User: What surface does this small helical binder cover on its target, a bacterial dienelactone hydrolase domain-containing protein?

Target: MSAVDYTVDGKTYEGYYLRAKGKDVAPVVVIAHAWGGLGDNEIEKAERVANELGYAAFAMDVYGKGKRGTTVEENQALMNPLVEDRAELQKRLAGGLAAAKQQVGVDPKNAAAIGFCFGGLCVLDMARANMDVAGVASFHGLFSPADNIPSPKISAKVLMEHGWLDPMATPEDVMAITKEMGEAGADWQMHVHGQCQHAFTTKGANNHDMGTVYNADADRRSMESLKAFLAELF

Starting binder: SEELERELLKLAIELAIAQYRHIKAVHRTRRAGLMTPELEEKFKKMAEIMKDAMEIIFELRLKAKKLRERE

Predicted complex (target, then binder):
Amino acid sequence: MSAVDYTVDGKTYEGYYLRAKGKDVAPVVVIAHAWGGLGDNEIEKAERVANELGYAAFAMDVYGKGKRGTTVEENQALMNPLVEDRAELQKRLAGGLAAAKQQVGVDPKNAAAIGFCFGGLCVLDMARANMDVAGVASFHGLFSPADNIPSPKISAKVLMEHGWLDPMATPEDVMAITKEMGEAGADWQMHVHGQCQHAFTTKGANNHDMGTVYNADADRRSMESLKAFLAELF
Amino acid sequence: SEELERELLKLAIELAIAQYRHIKAVHRTRRAGLMTPELEEKFKKMAEIMKDAMEIIFELRLKAKKLRERE
């Protein structure tokens, strides 16, 4: 496990890299963080990727070195400018992907991206920008349309793990994102968890007022789906 | 004071959801080709108001926490 500094437009970002256990070279899975920034939840996901699934893991820093929120207000202030300006978001994501591909033990021809909450929007934007990834998986992600779609086609395979009761992604949002994916020619699939809200893979989430609630069955089921998805890509 | 902290946190969460819905409305309006200079200015003003309100809520939550800790 190691911190990795990288630069995008002259600003420093600090990602987190973990080699695939017991392998000289492996595909890399980049991980986009939730609205609070790169933290323990993303490190836990990176450890599962490396130790349980057998891929290299790179947790990206979308906000910038040392920038994290610890309150609703701080998280919103960090996230909202990037949700508003998708070209800037996509530039940062491309920088993180490039940094991941440069790590020792990574096969740079074989990358995938996964993301949680805000990170789900991030990896969908990586697909929208047609970045060099074989596939993306969005977990309880935000589906809002991008104001910047630099490619008419999506070549990456797309997996969306969706909580049906998620207040941040309504049935109308689901219909819009699936139409968008179809029009872009994406090989997309959505796994819908009927009793799940937002953040159903985040251990300890229990905020019913916000609709962020952990579900152990859906966490397990979605990770099994991810394993099969990544195995198909590589 | 504990009740006050809980109500202010709920308000912050509801405002965060409203901020997200506002961004969706802006992007949908633009993609539909319906954005005018007048509408864009109104959307920008609304975004500024919600940002300011969030900062005020944060200040109020800090004060409520300090009052509870003194009790």
């Amino acid at each position: 496990m190691s911190a990795v500094d990288y630069t995008v437009d002259g600003k420093t970002y600090e990602g987190y890299y973990l080699r695939a256990k017991g392998k000289d070279v492996a595909p890399v899975v980049v991980i986009a963080h939730a609205w609070g920034g790169l933290g323990d939840n993303e490190i836990e996901k990176a450890e599962r990727v490396a130790n349980e699934l057998g891929y290299a893991a790179f947790a990206m820093d979308v906000y910038g070195k040392g920038k994290r929120g610890t309150t609703v207000e701080e998280n919103q202030a960090l996230m909202n400018p990037l949700v508003e300006d998708r070209a800037e978001l996509q530039k940062r994501l491309a920088g993180g992907l490039a940094a991941a591909k440069q790590q020792v033990g990574v096969d740079p021809k074989n990358a995938a991206a996964i993301g949680f909450c805000f990170g789900g929007l991030c990896v969908l934007d990586m697909a929208r920008a047609n970045m060099d990834v074989a596939g993306v998986a969005s977990f309880h992600g935000l589906f809002s349309p991008a104001d910047n779609i630099p490619s008419p086609k999506i070549s990456a395979k797309v997996l969306m793990e969706h909580g049906w009761l998620d207040p941040m992604a309504t049935p109308e949002d689901v219909m819009a994102i699936t139409k968008e994916m179809g029009e872009a020619g994406a090989d997309w699939q959505m796994h819908v968890h009927g009793q799940c809200q937002h953040a159903f893979t985040t251990k300890g989430a229990n905020n019913h007022d916000m609709g962020t609630v952990y579900n152990a069955d859906a966490d397990r089921r979605s990770m099994e789906s991810l394993k099969a998805f990544l195995a198909e890509l590589f | 004071s504990e009740e006050l902290e809980r109500e202010l946190l709920k308000l912050a969460i509801e405002l965060a959801i409203a901020q997200y819905r506002h961004i969706k409305a802006v992007h949908r309006t633009r993609r539909a080709g319906l954005m005018t200079p007048e509408l864009e200015e109104k959307f920008k003003k609304m975004a500024e108001i919600m940002k300011d309100a969030m900062e005020i809520i944060f200040e109020l939550r800090l004060k409520a926490k300090k009052l509870r800790e003194r009790e």

Model: It covers a helical stretch of the target from Val72 to Glu84, the loop around Leu142 to Asp147, and a patch including Met168, Asp173 and Met210. The binder's first helix makes most of the contacts, while its second lies beside target Thr71 and Glu73. All structures and binding effects here are computed, so they may be mistaken.

User: With the starting binder as the baseline, what does Tyr20Gln+Arg28Lys+Met54Lys do?

Model: This mutant ranks far worse, with no reliable bound structure. In the baseline, Tyr20 lies against target Leu142, Ser144 and Met168 and hydrogen-bonds to the Ser144 backbone. Binder Arg28 forms a salt bridge with target Asp173, and binder Met54 touches target Glu73. Losing the aromatic ring is a plausible cause, but the substitutions cannot be separated.

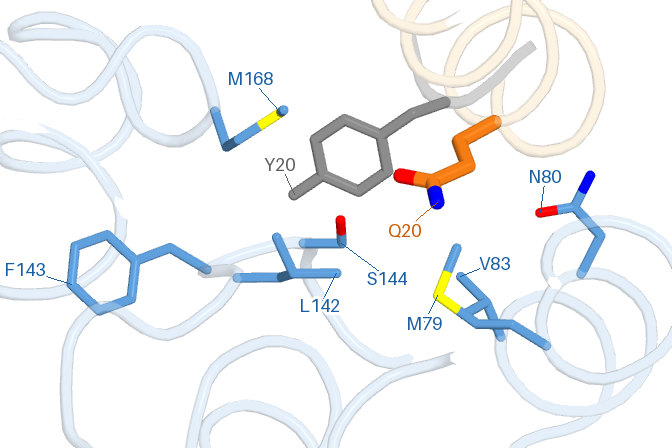
Tyr20Gln near target Leu142, Ser144 and Met168, with the old side chain gray, the new one orange and target residues blue. In every panel, a dashed line is a polar contact in that particular model; the text counts only contacts that most of the models share.

User: What about Arg28Tyr alone?

Model: The ranking is essentially unchanged. On the first helix, the salt bridge to target Asp173 gives way to a ring that only grazes target Pro145 and Ala176. Binder Tyr20 also trades its hydrogen bond to the target's Ser144 backbone for one to the Met168 backbone. The bridge appears dispensable, or other shifts compensate.

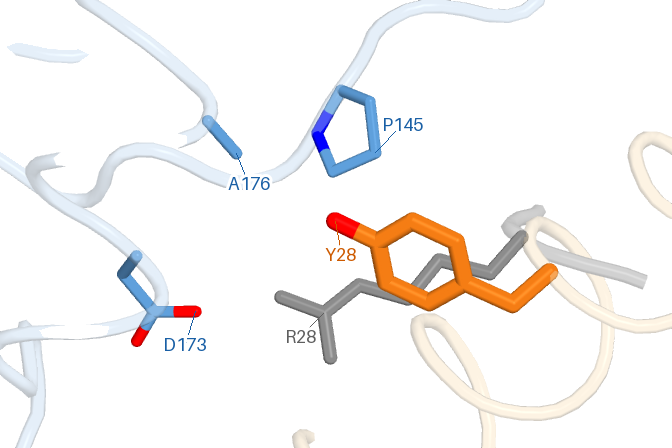
Arg28Tyr beside target Pro145, Asp173 and Ala176.

User: And Lys10Gln, earlier in that helix?

Model: The predicted effect is neutral. Either side chain just brushes target Asp209, so the positive charge probably contributes little. The baseline stays.

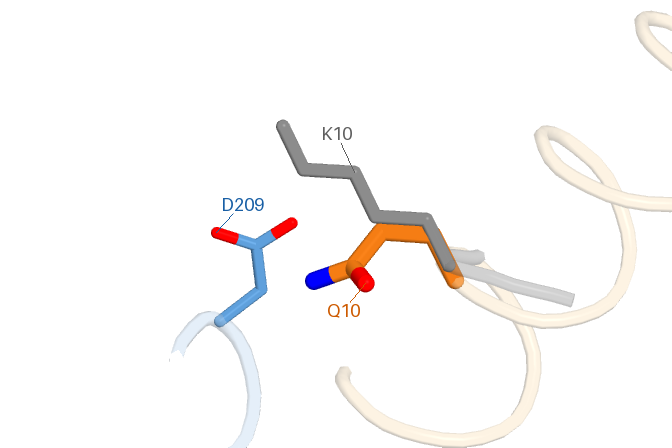
Lys10Gln near target Asp209.

User: How does Arg61Asn fare on the second helix?

Model: It ranks far worse, and the binder cannot be placed with confidence. Arg61 forms a salt bridge with target Glu73. Asparagine is shorter and uncharged, so it likely cannot replace that pairing.

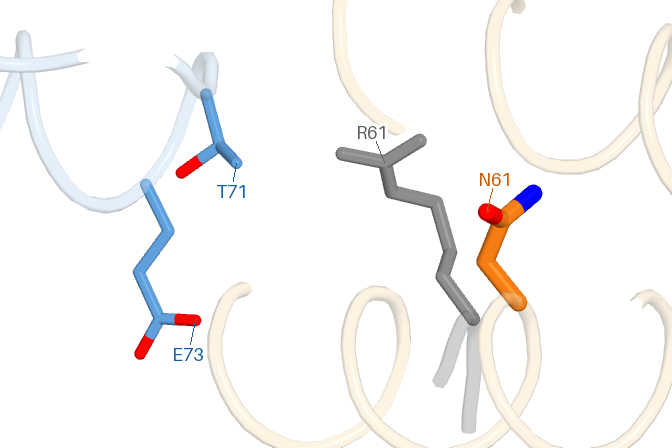
Arg61Asn beside target Thr71 and Glu73.

User: What happens with Phe58Leu, a turn away?

Model: The mutant is predicted to bind more tightly and becomes the baseline. Leucine keeps phenylalanine's contacts with target Thr71 and Glu73, and binder Ala12 now also reaches Glu73. A less bulky side chain may let the helices settle more comfortably here.

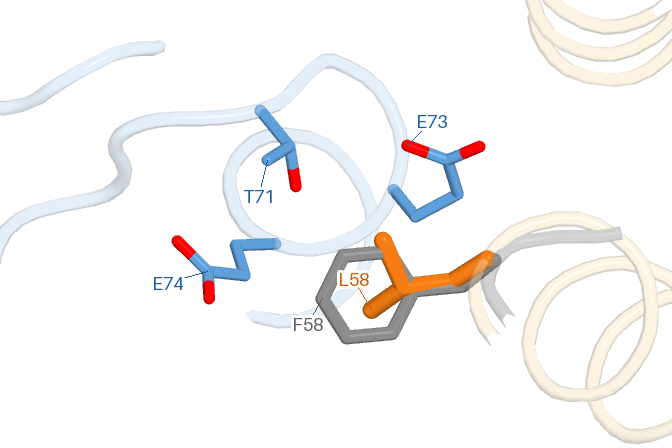
Phe58Leu beside target Thr71, Glu73 and Glu74.

User: What does Met50Gln do to this baseline?

Model: Its predicted effect is negative. Neither side chain at this second-helix position keeps a lasting hold on the target, so the contacts do not explain the loss. Methionine might help support the binder's own fold.

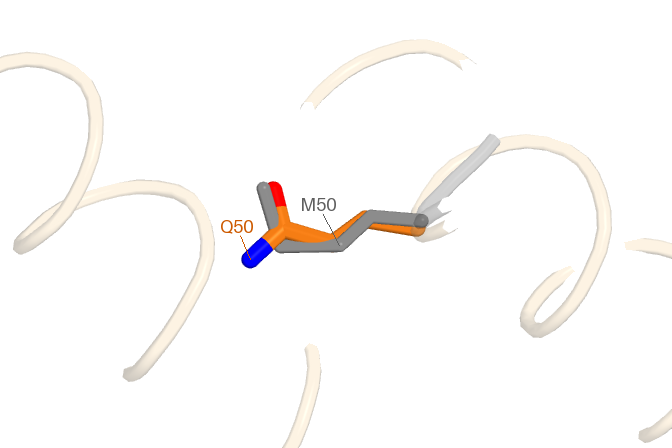
Met50Gln, with no target residue close enough to show.

User: How about Arg30Thr on the first helix?

Model: Weaker binding is predicted. Arginine makes glancing contact with target Asp147, which threonine loses, although binder Arg31 gains a hydrogen bond to the target's Ala146 backbone. The cost could come from removing a positive charge near an acid, or from threonine's poorer fit to a helix.

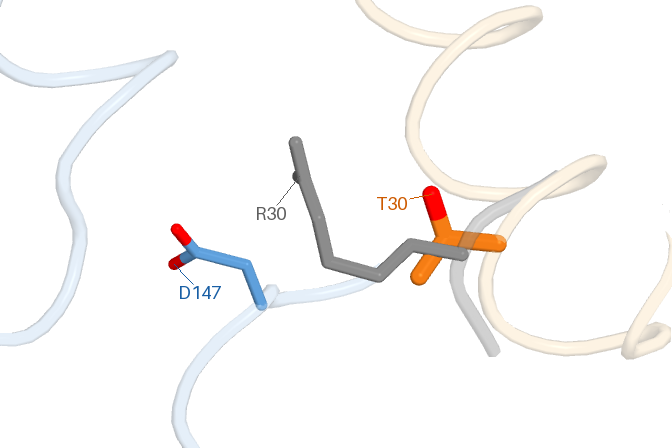
Arg30Thr near target Asp147.

User: And Arg61Glu?

Model: It ranks worse. The salt bridge to target Glu73 disappears, and glutamate finds no stable partner. Binder Ala12 also loses Glu73, and binder Met54 loses target Gln76. Together with the asparagine mutant, this suggests that the positive charge matters, though the contacts do not explain why asparagine takes the larger fall.

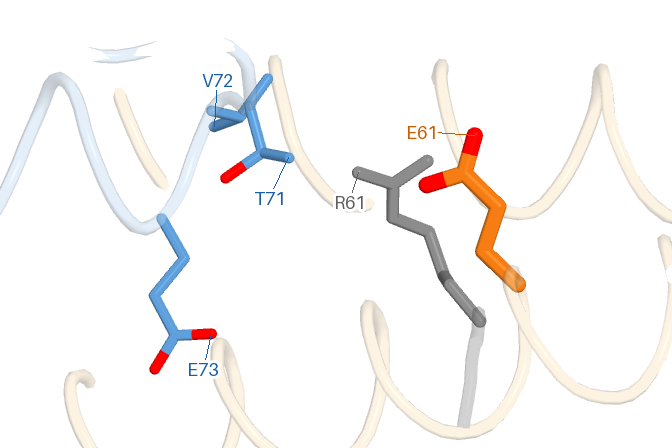
Arg61Glu beside target Thr71, Val72 and Glu73.

User: What comes of Leu58Trp?

Model: The predicted effect is strongly negative, and no dependable complex emerges. Leucine sits against target Thr71 and Glu73, where tryptophan's broad, rigid double ring may not fit. That would agree with leucine outranking phenylalanine, and leucine stays.

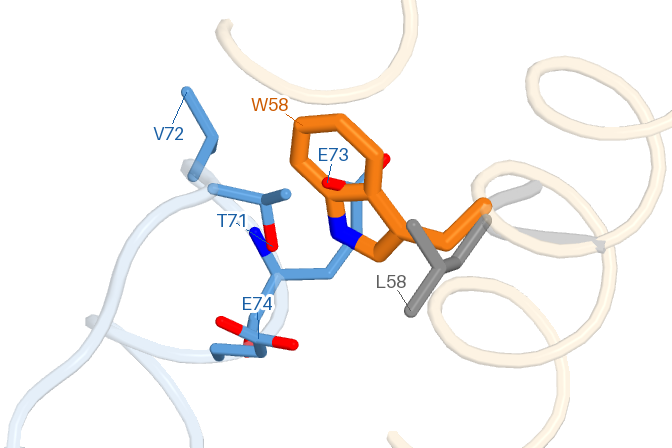
Leu58Trp laid onto the earlier design's pose, beside target Thr71, Val72, Glu73 and Glu74.

User: What about Ala12Ser+Tyr20Gly+Arg61Phe?

Model: This combination ranks far worse, leaving the binder's placement uncertain. It makes Ala12 polar beside target Glu73, strips away the ring that meets target Leu142, Ser144 and Met168, and removes the charge paired with Glu73. Glycine also tends to destabilize helices. Since replacing Arg61 alone is already costly, the mutant does not establish how much Tyr20 matters.

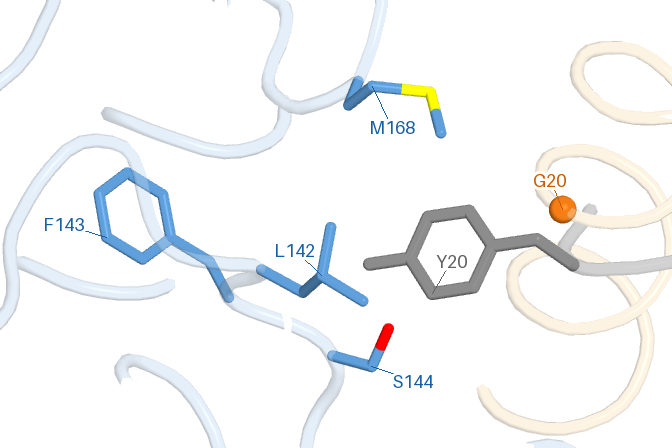
Tyr20Gly near target Leu142, Phe143, Ser144 and Met168.

User: How does Arg31Thr compare, late in the first helix?

Model: It ranks about level with the baseline. Arginine only skims target Pro145, Ala146 and Ile149, and threonine makes no persistent contact. In this design there seems little to lose, and the arginine is retained.

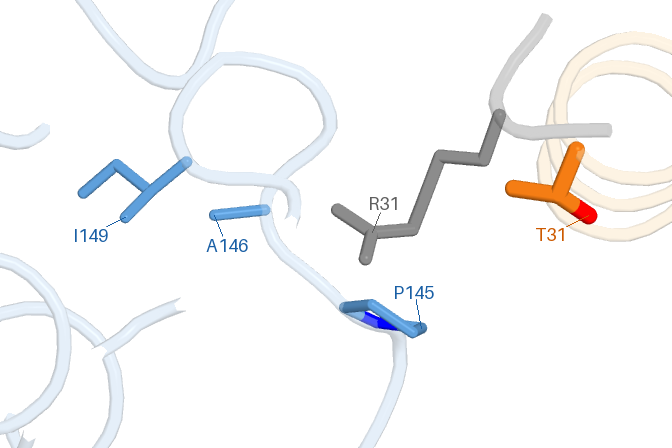
Arg31Thr near target Pro145, Ala146 and Ile149.

User: And His27Trp, a turn earlier?

Model: The mutant is predicted to bind much more weakly. Histidine hydrogen-bonds to the backbones of target Glu84 and Pro145 and nestles against Glu84 and Asp147. Tryptophan rests only on Pro145. Binder Tyr20 also loses its packing with target Ser144, while gaining a hydrogen bond to the Met168 backbone. This site seems to suit a compact polar ring that can link the target's helix and loop.

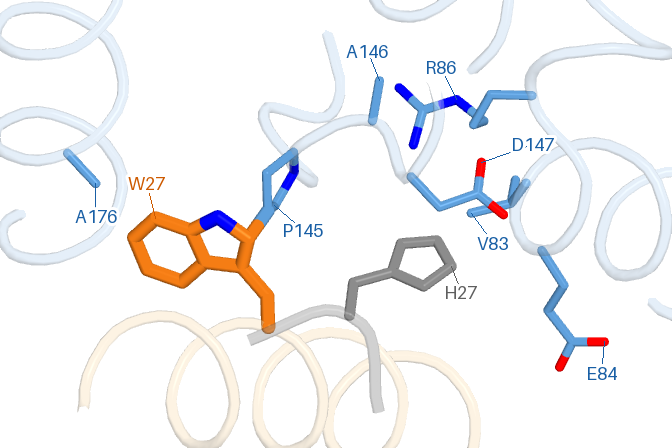
His27Trp among target Glu84, Pro145 and Asp147.

User: What does Lys24Ser do, in the middle of that helix?

Model: The predicted effect is positive, so it joins Leu58 in the baseline. Lysine lies against target Ser144 and forms a salt bridge with Asp173, whereas serine hydrogen-bonds to Ser144. Binder Arg21 now pairs with Asp173 and bonds to the target's Pro167 backbone, and binder Tyr20 reaches target Val83. Binder Ala12 loses target Glu73, and Leu58 loses target Thr71. The small serine may make room for a closer fit while Arg21 takes over the charge pairing.

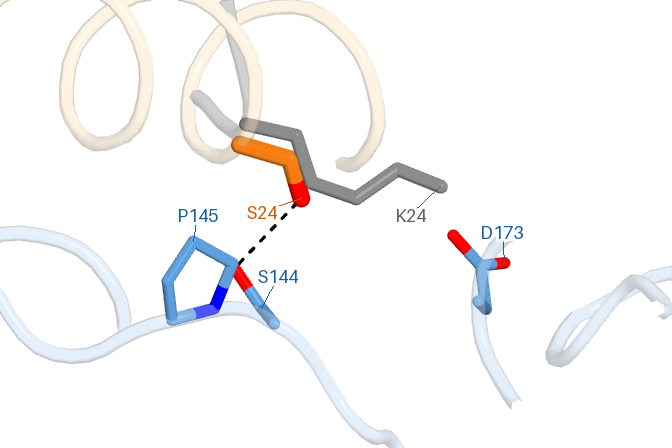
Lys24Ser beside target Ser144, Pro145 and Asp173.

User: What happens with Gln19Met+Arg28Tyr+Leu58Arg?

Model: It ranks better, and all three substitutions enter the baseline. Met19 presses against target Gln76, which glutamine hardly reaches in the preceding design. Tyr28 settles onto target Pro145 and Ala176, where arginine has only faint contact with Pro145 and Asp173. Arg58 keeps leucine's contact with target Glu73, bringing a flexible, positive side chain beside that acid, though without a salt bridge.

Elsewhere, binder Arg31 gains a salt bridge with target Glu180, binder Ile13 meets target Val72, and Arg61 adds packing against Glu73. No single substitution can take the credit, and Arg28Tyr alone is neutral in the starting design.

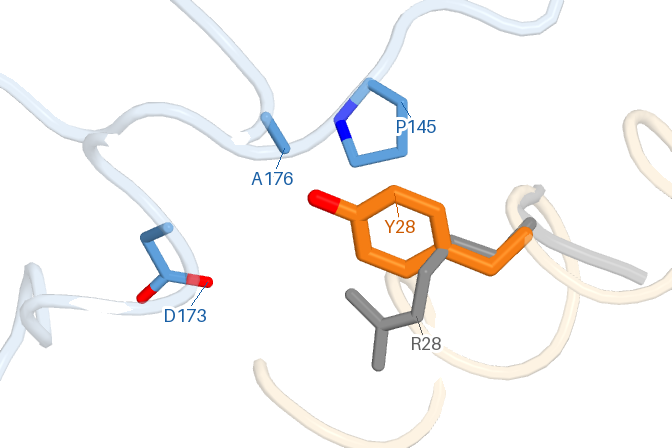
Arg28Tyr beside target Pro145, Asp173 and Ala176.

User: And Arg31Lys on this baseline?

Model: This mutant is predicted to bind more weakly. Lysine keeps the charge but not the salt bridge to target Glu180. Binder Ser24 also loses its hydrogen bond to target Ser144, and binder His27 lets go of target Glu84. Arginine's longer reach and forked tip may be needed for the bridge. That bridge is absent from the baseline used for Arg31Thr, which could explain the different outcomes.

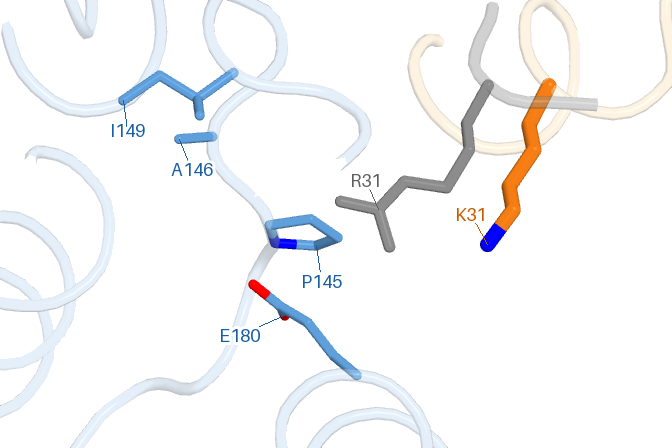
Arg31Lys near target Pro145, Ala146, Ile149 and Glu180.

User: Which design is best overall?

Model: The one carrying Gln19Met+Lys24Ser+Arg28Tyr+Phe58Arg relative to the start. It ranks far better than the starting binder and has a confidently predicted interface.

Its sequence is: SEELERELLKLAIELAIAMYRHISAVHYTRRAGLMTPELEEKFKKMAEIMKDAMEIIRELRLKAKKLRERE

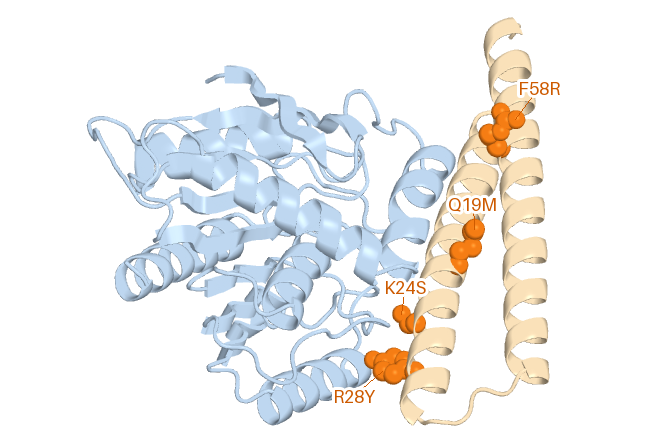
The final complex, with the target pale blue, the binder pale orange and side chains that differ from the start as orange spheres.

User: What does this target want from a binder?

Model: The predictions favor a first helix with nonpolar side chains at binder positions 12, 13, 16, 17, 19 and 23, covering target residues including Val72, Gln76, Val83, Met168 and Met210. Binder Tyr20 lies centrally against target Leu142 and Ser144, and Tyr28 covers Pro145 and Ala176. These preferences rest on modelled contacts and combined substitutions. Single substitutions give firmer support to a compact histidine at 27 for backbone hydrogen bonds and a small serine at 24 beside target Ser144.

Around that core, the predictions favor arginines facing the target's acids: binder Arg61 with Glu73, Arg31 with Glu180 and, judging from contacts alone, Arg21 with Asp173 and Arg6 with Asp209. Binder position 58 accommodates leucine or, in combination, arginine. Met50 and Arg30 are worth keeping despite little direct contact. The changes to avoid are tryptophan at 27 or 58, loss of the positive charge at 61, and lysine at 31 once arginine there reaches target Glu180.